A cysteine on one of the target's helices marked the binding site, which also took in neighbouring strands and aspartate-bearing loops. The target was a predicted nuclease of the RNase H fold (HicB family) from Eubacteriales, possibly a single domain of it, and the binder was a 125-residue nanobody. All structures and outcomes described here came from computation, and none was checked by experiment.

Target sequence: MSVLRKQINKSLNSLPEDKLQIIYNHIKAIELSTPVTRRYNVLLEWNDDDDAGFTVTVPSLPGCISQGDTRDEALDNIKEAIECYLQANVIYGENIPDSDKYLGINWVEVTV

Starting nanobody sequence: QVQLVESGGGLVQAGGSLRLSCAASGRTRGIHTMGWFRQAPGKEREFVAAIIRSDGSTYYADSVKGRFTISRDNAKNTVYLQMNSLKPEDTAVYYCAAANSGYGENFGPNLFDYWGQGTQVTVSS

This is the structural model for those sequences.
């Protein structure tokens, strides 16, 4: 049993029945809510040194980084890293950052 | 697939020093963080120190700050833990660990992907 779960249980033991009903209603509302999908922009960078591959970072989540041999592998890996990063934020009681606004990055070719 | 091999454990008297080494082999280019954990009998595995492969930044548990130093070789595939001023409370199995991803300054054991077999450090009074 987690430390937080033990702390919640201890607090509940000291509450009168009418306040327990209020807490129960909030719990049921949380259980019925639809999970919110969040979106974060990622930056993929190809490294062509001895360890060729993609490095992927998340600008809105400082320190969240992963790698992959292919674009698909790197995207799968950063998805898992983001999930772990955000779970750590929840454990420490911090807010999960809002979704990013979409950014489009493209290149164009020119001949000079 | 990364393999980690620790060395340097042993028996030492209180106040003494030991240097642990961990050599990584296999697909090491994907490693973002290497570090050390320890587990004393009857306790959970706890974070000791970490080093970020790309920039060499280091992080330490409060219980070892000022006494332990993590470092690496130039090839970035071997990390060292210099343990000075050892106390009986430092007695544990020390594990090398590596992670493919970074999670800011979060170093929970569940965030590490590869583990060595461990090396015993015993500090006698």
């Amino acid at each position: 049993m987690s430390v937080l779960r033990k702390q919640i249980n201890k607090s509940l033991n000291s509450l009168p029945e009418d306040k327990l009903q209020i807490i129960y209603n909030h719990i049921k509302a949380i259980e019925l809510s639809t999970p919110v999908t969040r979106r974060y922009n990622v930056l993929l960078e190809w490294n062509d040194d001895d360890d060729a591959g993609f490095t992927v970072t998340v600008p809105s989540l400082p320190g969240c980084i992963s790698q992959g041999d292919t674009r698909d592998e790197a995207l799968d890996n950063i998805k898992e890293a983001i999930e772990c990063y955000l779970q750590a934020n929840v454990i420490y009681g911090e807010n999960i950052p809002d979704s990013d606004k979409y950014l489009g990055i493209n290149w164009v070719e020119v001949t000079v | 697939q990364v393999q980690l091999v620790e060395s340097g454990g042993g028996l030492v008297q209180a106040g003494g020093s030991l240097r642990l080494s961990c050599a990584a082999s296999g697909r090491t280019r994907g490693i973002h963080t290497m570090g050390w954990f320890r587990q004393a009998p009857g306790k959970e595995r706890e974070f000791v120190a970490a080093i970020i492969r790309s920039d060499g930044s280091t992080y330490y548990a409060d219980s070892v700050k000022g006494r332990f130093t993590i470092s690496r070789d130039n090839a970035k595939n071997t990390v060292y833990l210099q343990m000075n001023s050892l106390k009986p409370e430092d007695t544990a199995v020390y594990y090398c660990a590596a992670a493919n991803s970074g999670y800011g300054e979060n170093f929970g054991p569940n965030l590490f992907d590869y583990w060595g077999q461990g090396t015993q450090v015993t500090v006698s009074s």

Residues were numbered sequentially along each chain, not by an antibody scheme. In the starting model, the binder's CDR1 placed R27, R29 and H32 against target D69, D51 and I65, respectively. CDR3 ran along target G63, I65 and S66 and reached the helix carrying A81 and the cysteine, C84. Each variant was built from, and compared with, the best design so far, called the template.

## Variant 1: G102A and L111V

The predicted outcome of G102A with L111V, both in CDR3, was a loss of target engagement. In the template, G102 formed a backbone hydrogen bond with target I65, and L111 rested on target C84. The variant could not be placed reliably, and the effects of the two substitutions could not be separated.

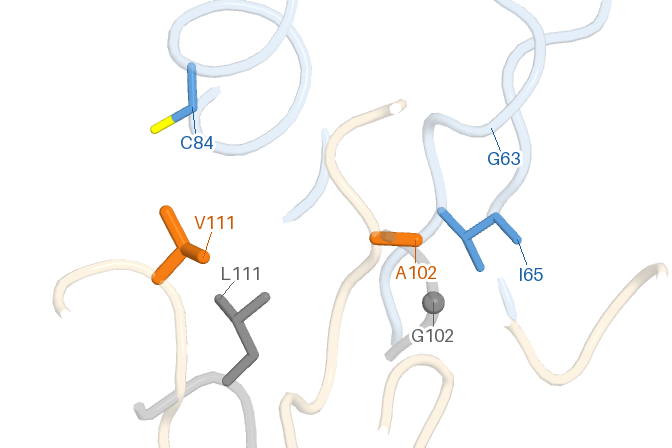
G102A and L111V near target G63, I65 and C84, with old side chains in gray, new ones in orange and target residues in blue. Only one of the repeated predictions is pictured each time, with dashes for its possible hydrogen bonds; the text follows the consensus of the predictions, so the two can differ.

## Variant 2: R29Y

In the computational screen, R29Y in CDR1 was predicted to weaken binding. R29 had lain against target D51, whereas the tyrosine variant gave no dependable binding geometry. Removing a positive charge beside an acidic loop was a plausible cause.

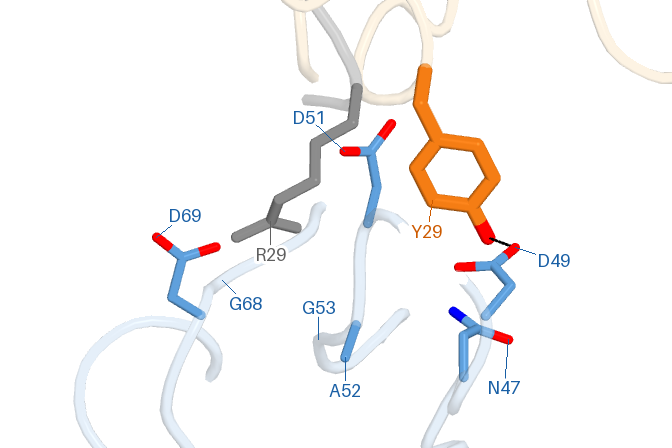
R29Y near target D49, D51 and D69.

## Variant 3: L111I

With L111I introduced, modelled binding weakened. The leucine had contacted target C84, but the position of its isomer remained uncertain. Because isoleucine is equally hydrophobic and branches closer to the backbone, shape may have mattered here.

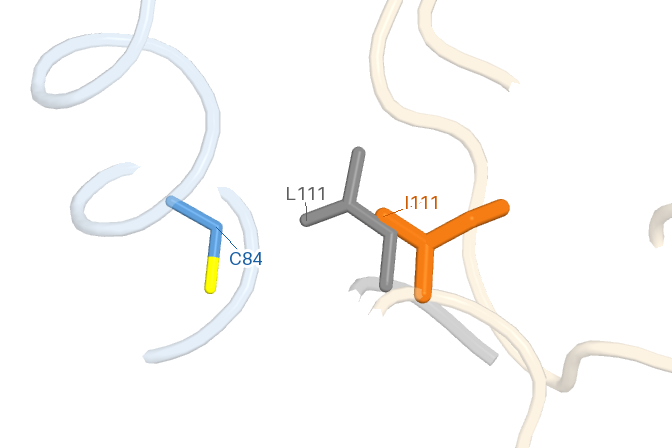
L111I beside target C84.

## Variant 4: R29Y and G102I

The variant combining R29Y and G102I was expected to bind more weakly than the template. Neither the contact of residue 29 with target D51 nor the backbone bond of residue 102 to target I65 could be confirmed. R29Y had already been unfavorable alone, so this result said little about G102I.

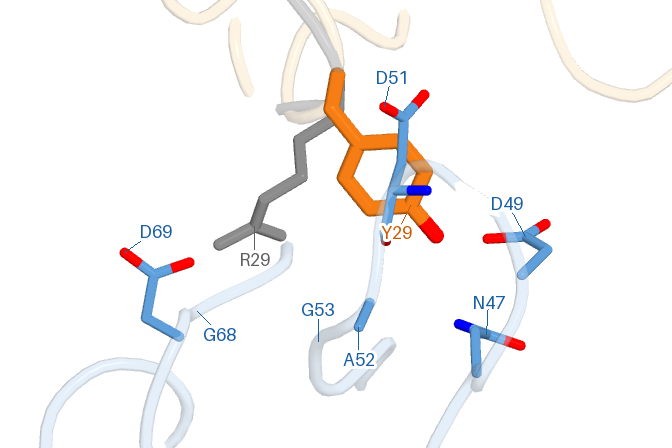
R29Y near target D49, D51 and D69, with the variant laid onto the template's pose.

## Variant 5: Y103V

When the binder acquired Y103V in CDR3, the computed complex became less stable. The tyrosine had lain against target A81 and C84, and the valine variant had no well-defined placement. Valine was probably too short to reach across to the helix.

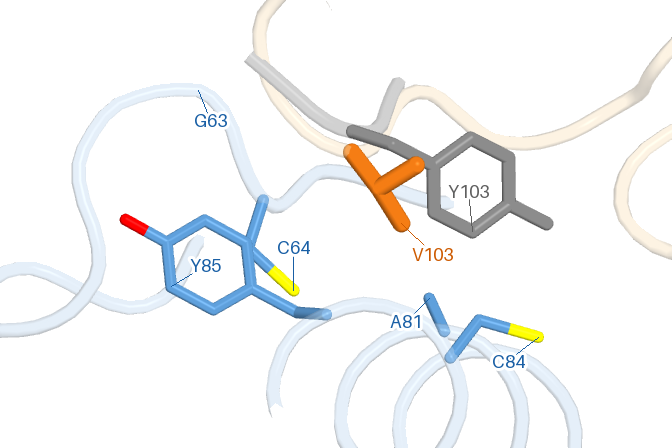
Y103V near target G63, A81, C84 and Y85.

## Variant 6: G30R and H32K

The predicted outcome of G30R with H32K, both in CDR1, was a large improvement. G30 had only grazed target Q67. R30 lay against that residue, formed salt bridges with target D51 and D69, and hydrogen-bonded to the backbone of target A52. H32 had contacted target I65, while K32 extended over target T55, I65, S66 and Q67 and hydrogen-bonded to T55. Elsewhere, binder N106 gained a hydrogen bond to the backbone of target C84.

Long cationic side chains appeared to suit this surface, where they could lie across the strands or reach the aspartates, although neither substitution could be credited alone. This variant became the template.

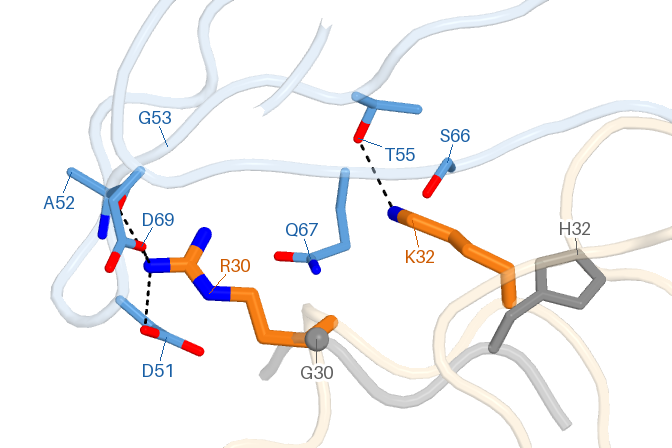
G30R and H32K among target D51, A52, T55, Q67 and D69.

## Variant 7: L111D

L111D was predicted to weaken binding greatly. In the new template, L111 only brushed target C84, yet the aspartate variant could not be positioned with confidence. So light a contact did not explain the loss. A short, negative side chain may have disturbed CDR3 or been repelled by the acidic target.

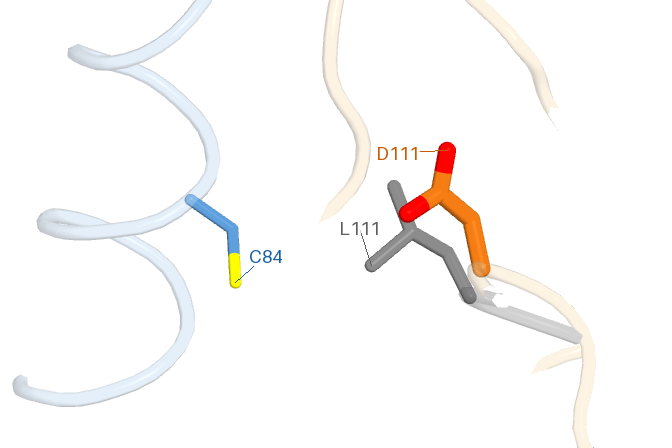
L111D beside target C84, with the variant laid onto the template's pose.

## Variant 8: G102Y

With G102Y introduced, modelled binding fell sharply. The glycine had paired with the backbone of target I65, and no reliable arrangement emerged for the tyrosine. Such close approach of two main chains may have left no room for a ring, or required a conformation that favors glycine.

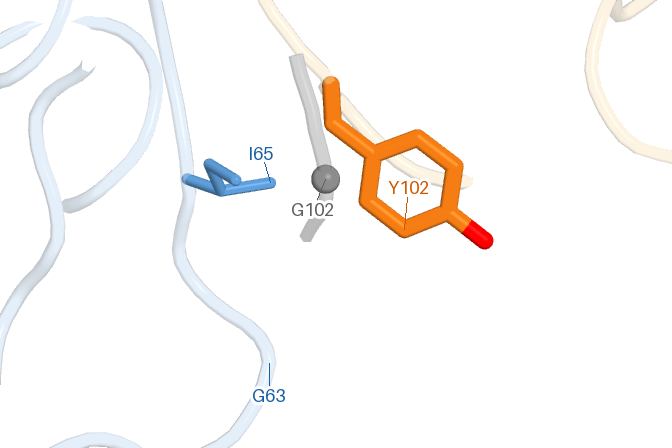
G102Y near target G63 and I65.

## Variant 9: N106R

The N106R variant, altered in CDR3, was expected to bind more weakly than the template. The asparagine's hydrogen bond to the backbone of target C84 disappeared. Instead, the arginine lay against target Y85 and A88, hydrogen-bonded to target N89 and formed a salt bridge with target E94. These additions evidently did not compensate, perhaps because a short link to the backbone held the loop better than a long, flexible side chain.

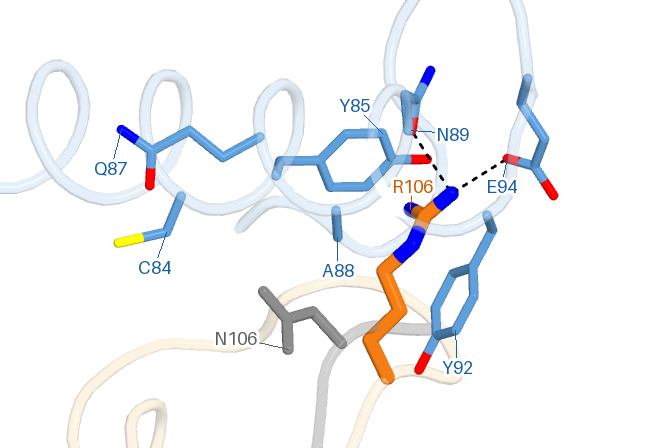
N106R near target C84, Y85, A88, N89 and E94.

## Variant 10: S101R

When the binder acquired S101R in CDR3, the computed complex became far less stable. The serine had sat against target S66 and hydrogen-bonded to it, whereas the arginine variant lacked a trustworthy placement. The bulky residue probably crowded the adjacent backbone pairing.

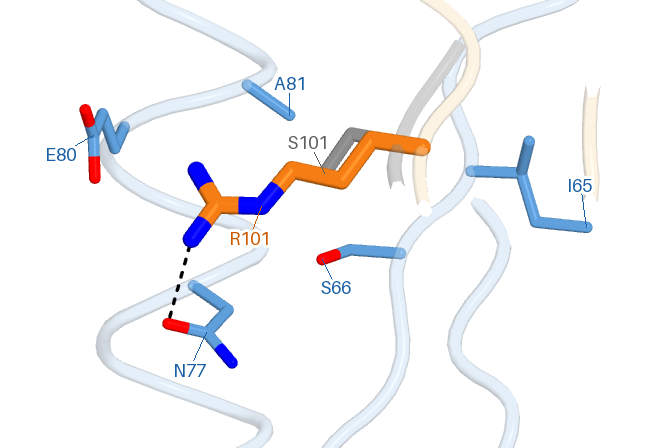
S101R near target I65, S66, E80 and A81.

## Variant 11: L111K

The predicted outcome of L111K was essentially no change, and the template was retained. Like leucine, lysine made only marginal contact with target C84. Its tolerance, set against the results for isoleucine and aspartate, suggested a preference for an aliphatic stem that is unbranched next to the backbone and carries no negative charge.

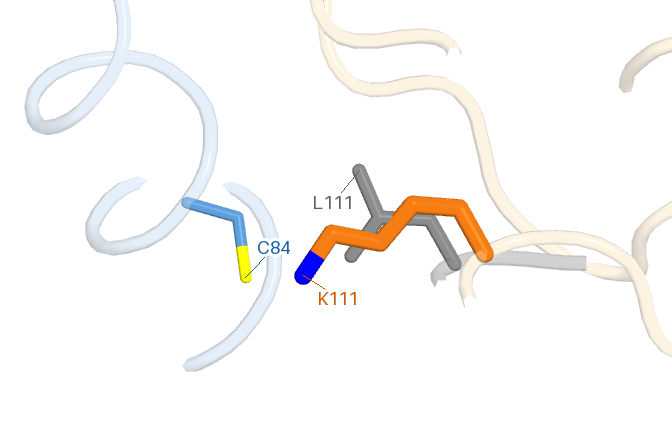
L111K beside target C84.

## Variant 12: S54N

In the screen, S54N in CDR2 was predicted to strengthen binding. The serine had scarcely reached target I65, while the asparagine settled against it. The somewhat longer side chain probably filled a gap beside the isoleucine while remaining polar. The substitution was carried into the template.

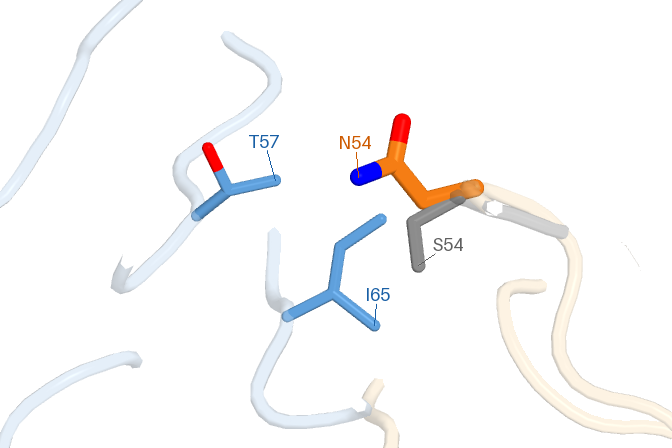
S54N near target T57 and I65.

## Variant 13: G104S

With G104S introduced into CDR3, modelled binding weakened greatly. G104 had formed a backbone hydrogen bond with target G63, and the serine variant could not be located reliably on the target. That so small an addition was costly suggested very little space, or a turn that needed glycine.

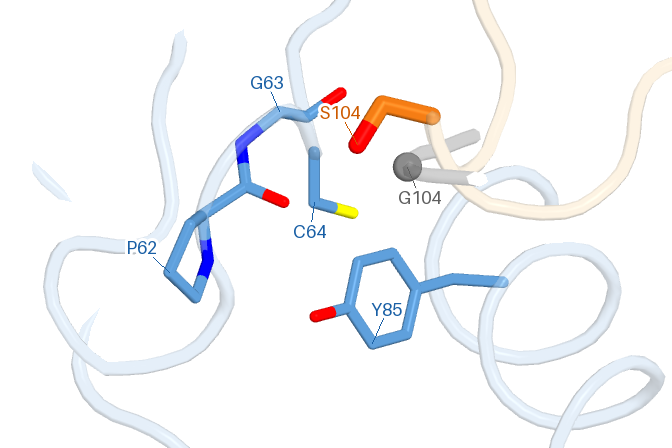
G104S near target P62, G63 and C64, with the variant laid onto the template's pose.

## Variant 14: R30K

The R30K variant was expected to bind about as tightly as the template. Lysine still lay against target Q67, but lost the arginine's salt bridges to target D51 and D69 and its hydrogen bonds to target A52 and Q67. The contacts did not explain the unchanged outcome; length and positive charge may have sufficed. R30 stayed in the template.

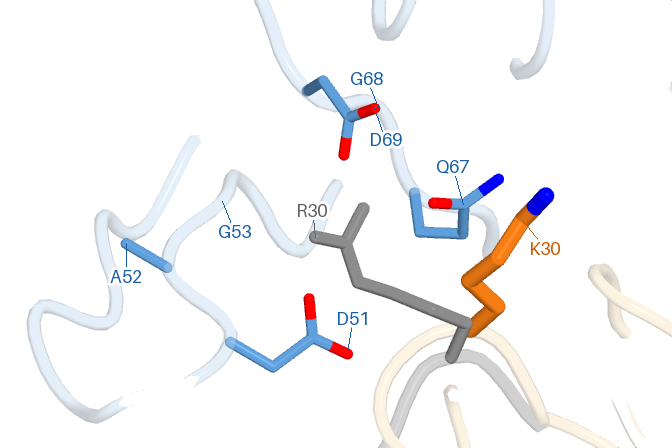
R30K near target D51, A52, Q67 and D69.

## Variant 15: Y103W and G104W

When the binder acquired both Y103W and G104W, the computed complex became much less stable. Both original residues had formed backbone hydrogen bonds with target G63, and Y103 had also contacted target A81 and C84. No credible binding mode was found for the variant. Given the result with G104S, a tryptophan at 104 could have accounted for the loss, leaving the effect of Y103W unknown.

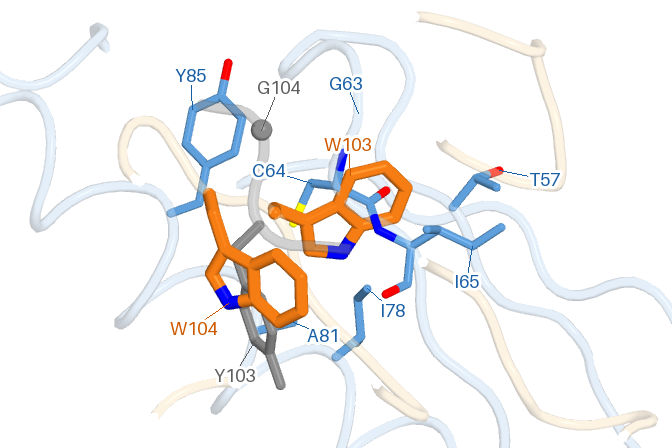
Y103W and G104W near target G63, I65, A81 and Y85, with the variant laid onto the template's pose.

## Variant 16: K32M

The predicted outcome of K32M was an improvement. Methionine gave up the hydrogen bond to target T55 but kept the packing against target I65, S66 and Q67. Close packing on target D51 also passed from binder R30 to R27. Position 32 thus seemed to benefit from a long, flexible chain without needing a charge, consistent with its hydrophobic neighbor, target I65. This variant became the template.

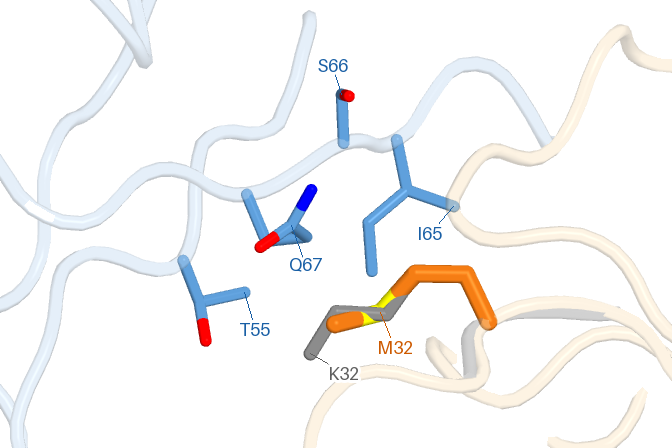
K32M near target T55, I65, S66 and Q67.

## The final design and the target's preferences

The best design overall carried G30R, H32M (by way of lysine) and S54N. It was predicted to bind far better than the starting nanobody, with a confidently modelled interface.

Final nanobody sequence: QVQLVESGGGLVQAGGSLRLSCAASGRTRRIMTMGWFRQAPGKEREFVAAIIRNDGSTYYADSVKGRFTISRDNAKNTVYLQMNSLKPEDTAVYYCAAANSGYGENFGPNLFDYWGQGTQVTVSS

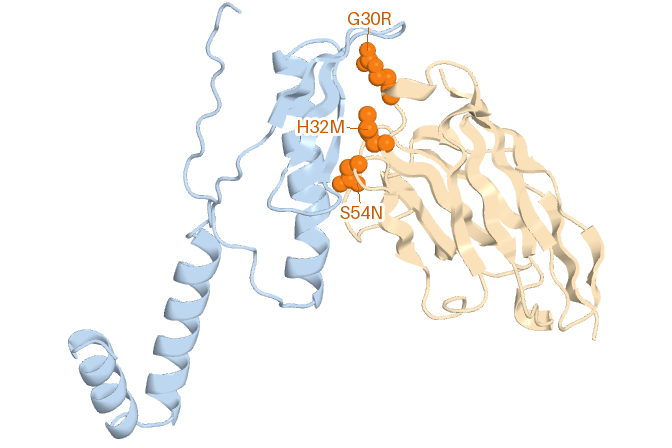
The whole final complex, with the target in pale blue, the binder in pale orange and side chains that differ from the start as orange spheres.

The predictions favored a CDR3 that lay closely along the target's strand, with binder residues 102 to 104 bonding to the main chain of target I65 and G63. This suited a small, polar serine at 101 and glycines at 102 and 104. On the helix side, the models preferred tyrosine to valine at binder position 103, against target A81 and C84, and asparagine to arginine at 106. Binder position 111 accepted leucine or lysine.

In CDR1, the predictions favored positive charge facing the target's aspartates. In the final model, binder R27 and R30 formed salt bridges with target D51 and D69, and binder R29 formed one with target D49; lysine served about equally at 30. Around target I65, the models favored added packing from methionine at binder position 32 and asparagine at 54.

The changes to avoid, on these predictions, were added bulk at binder positions 101, 102 and 104, a short side chain at 103, tyrosine in place of R29, and isoleucine or aspartate at 111.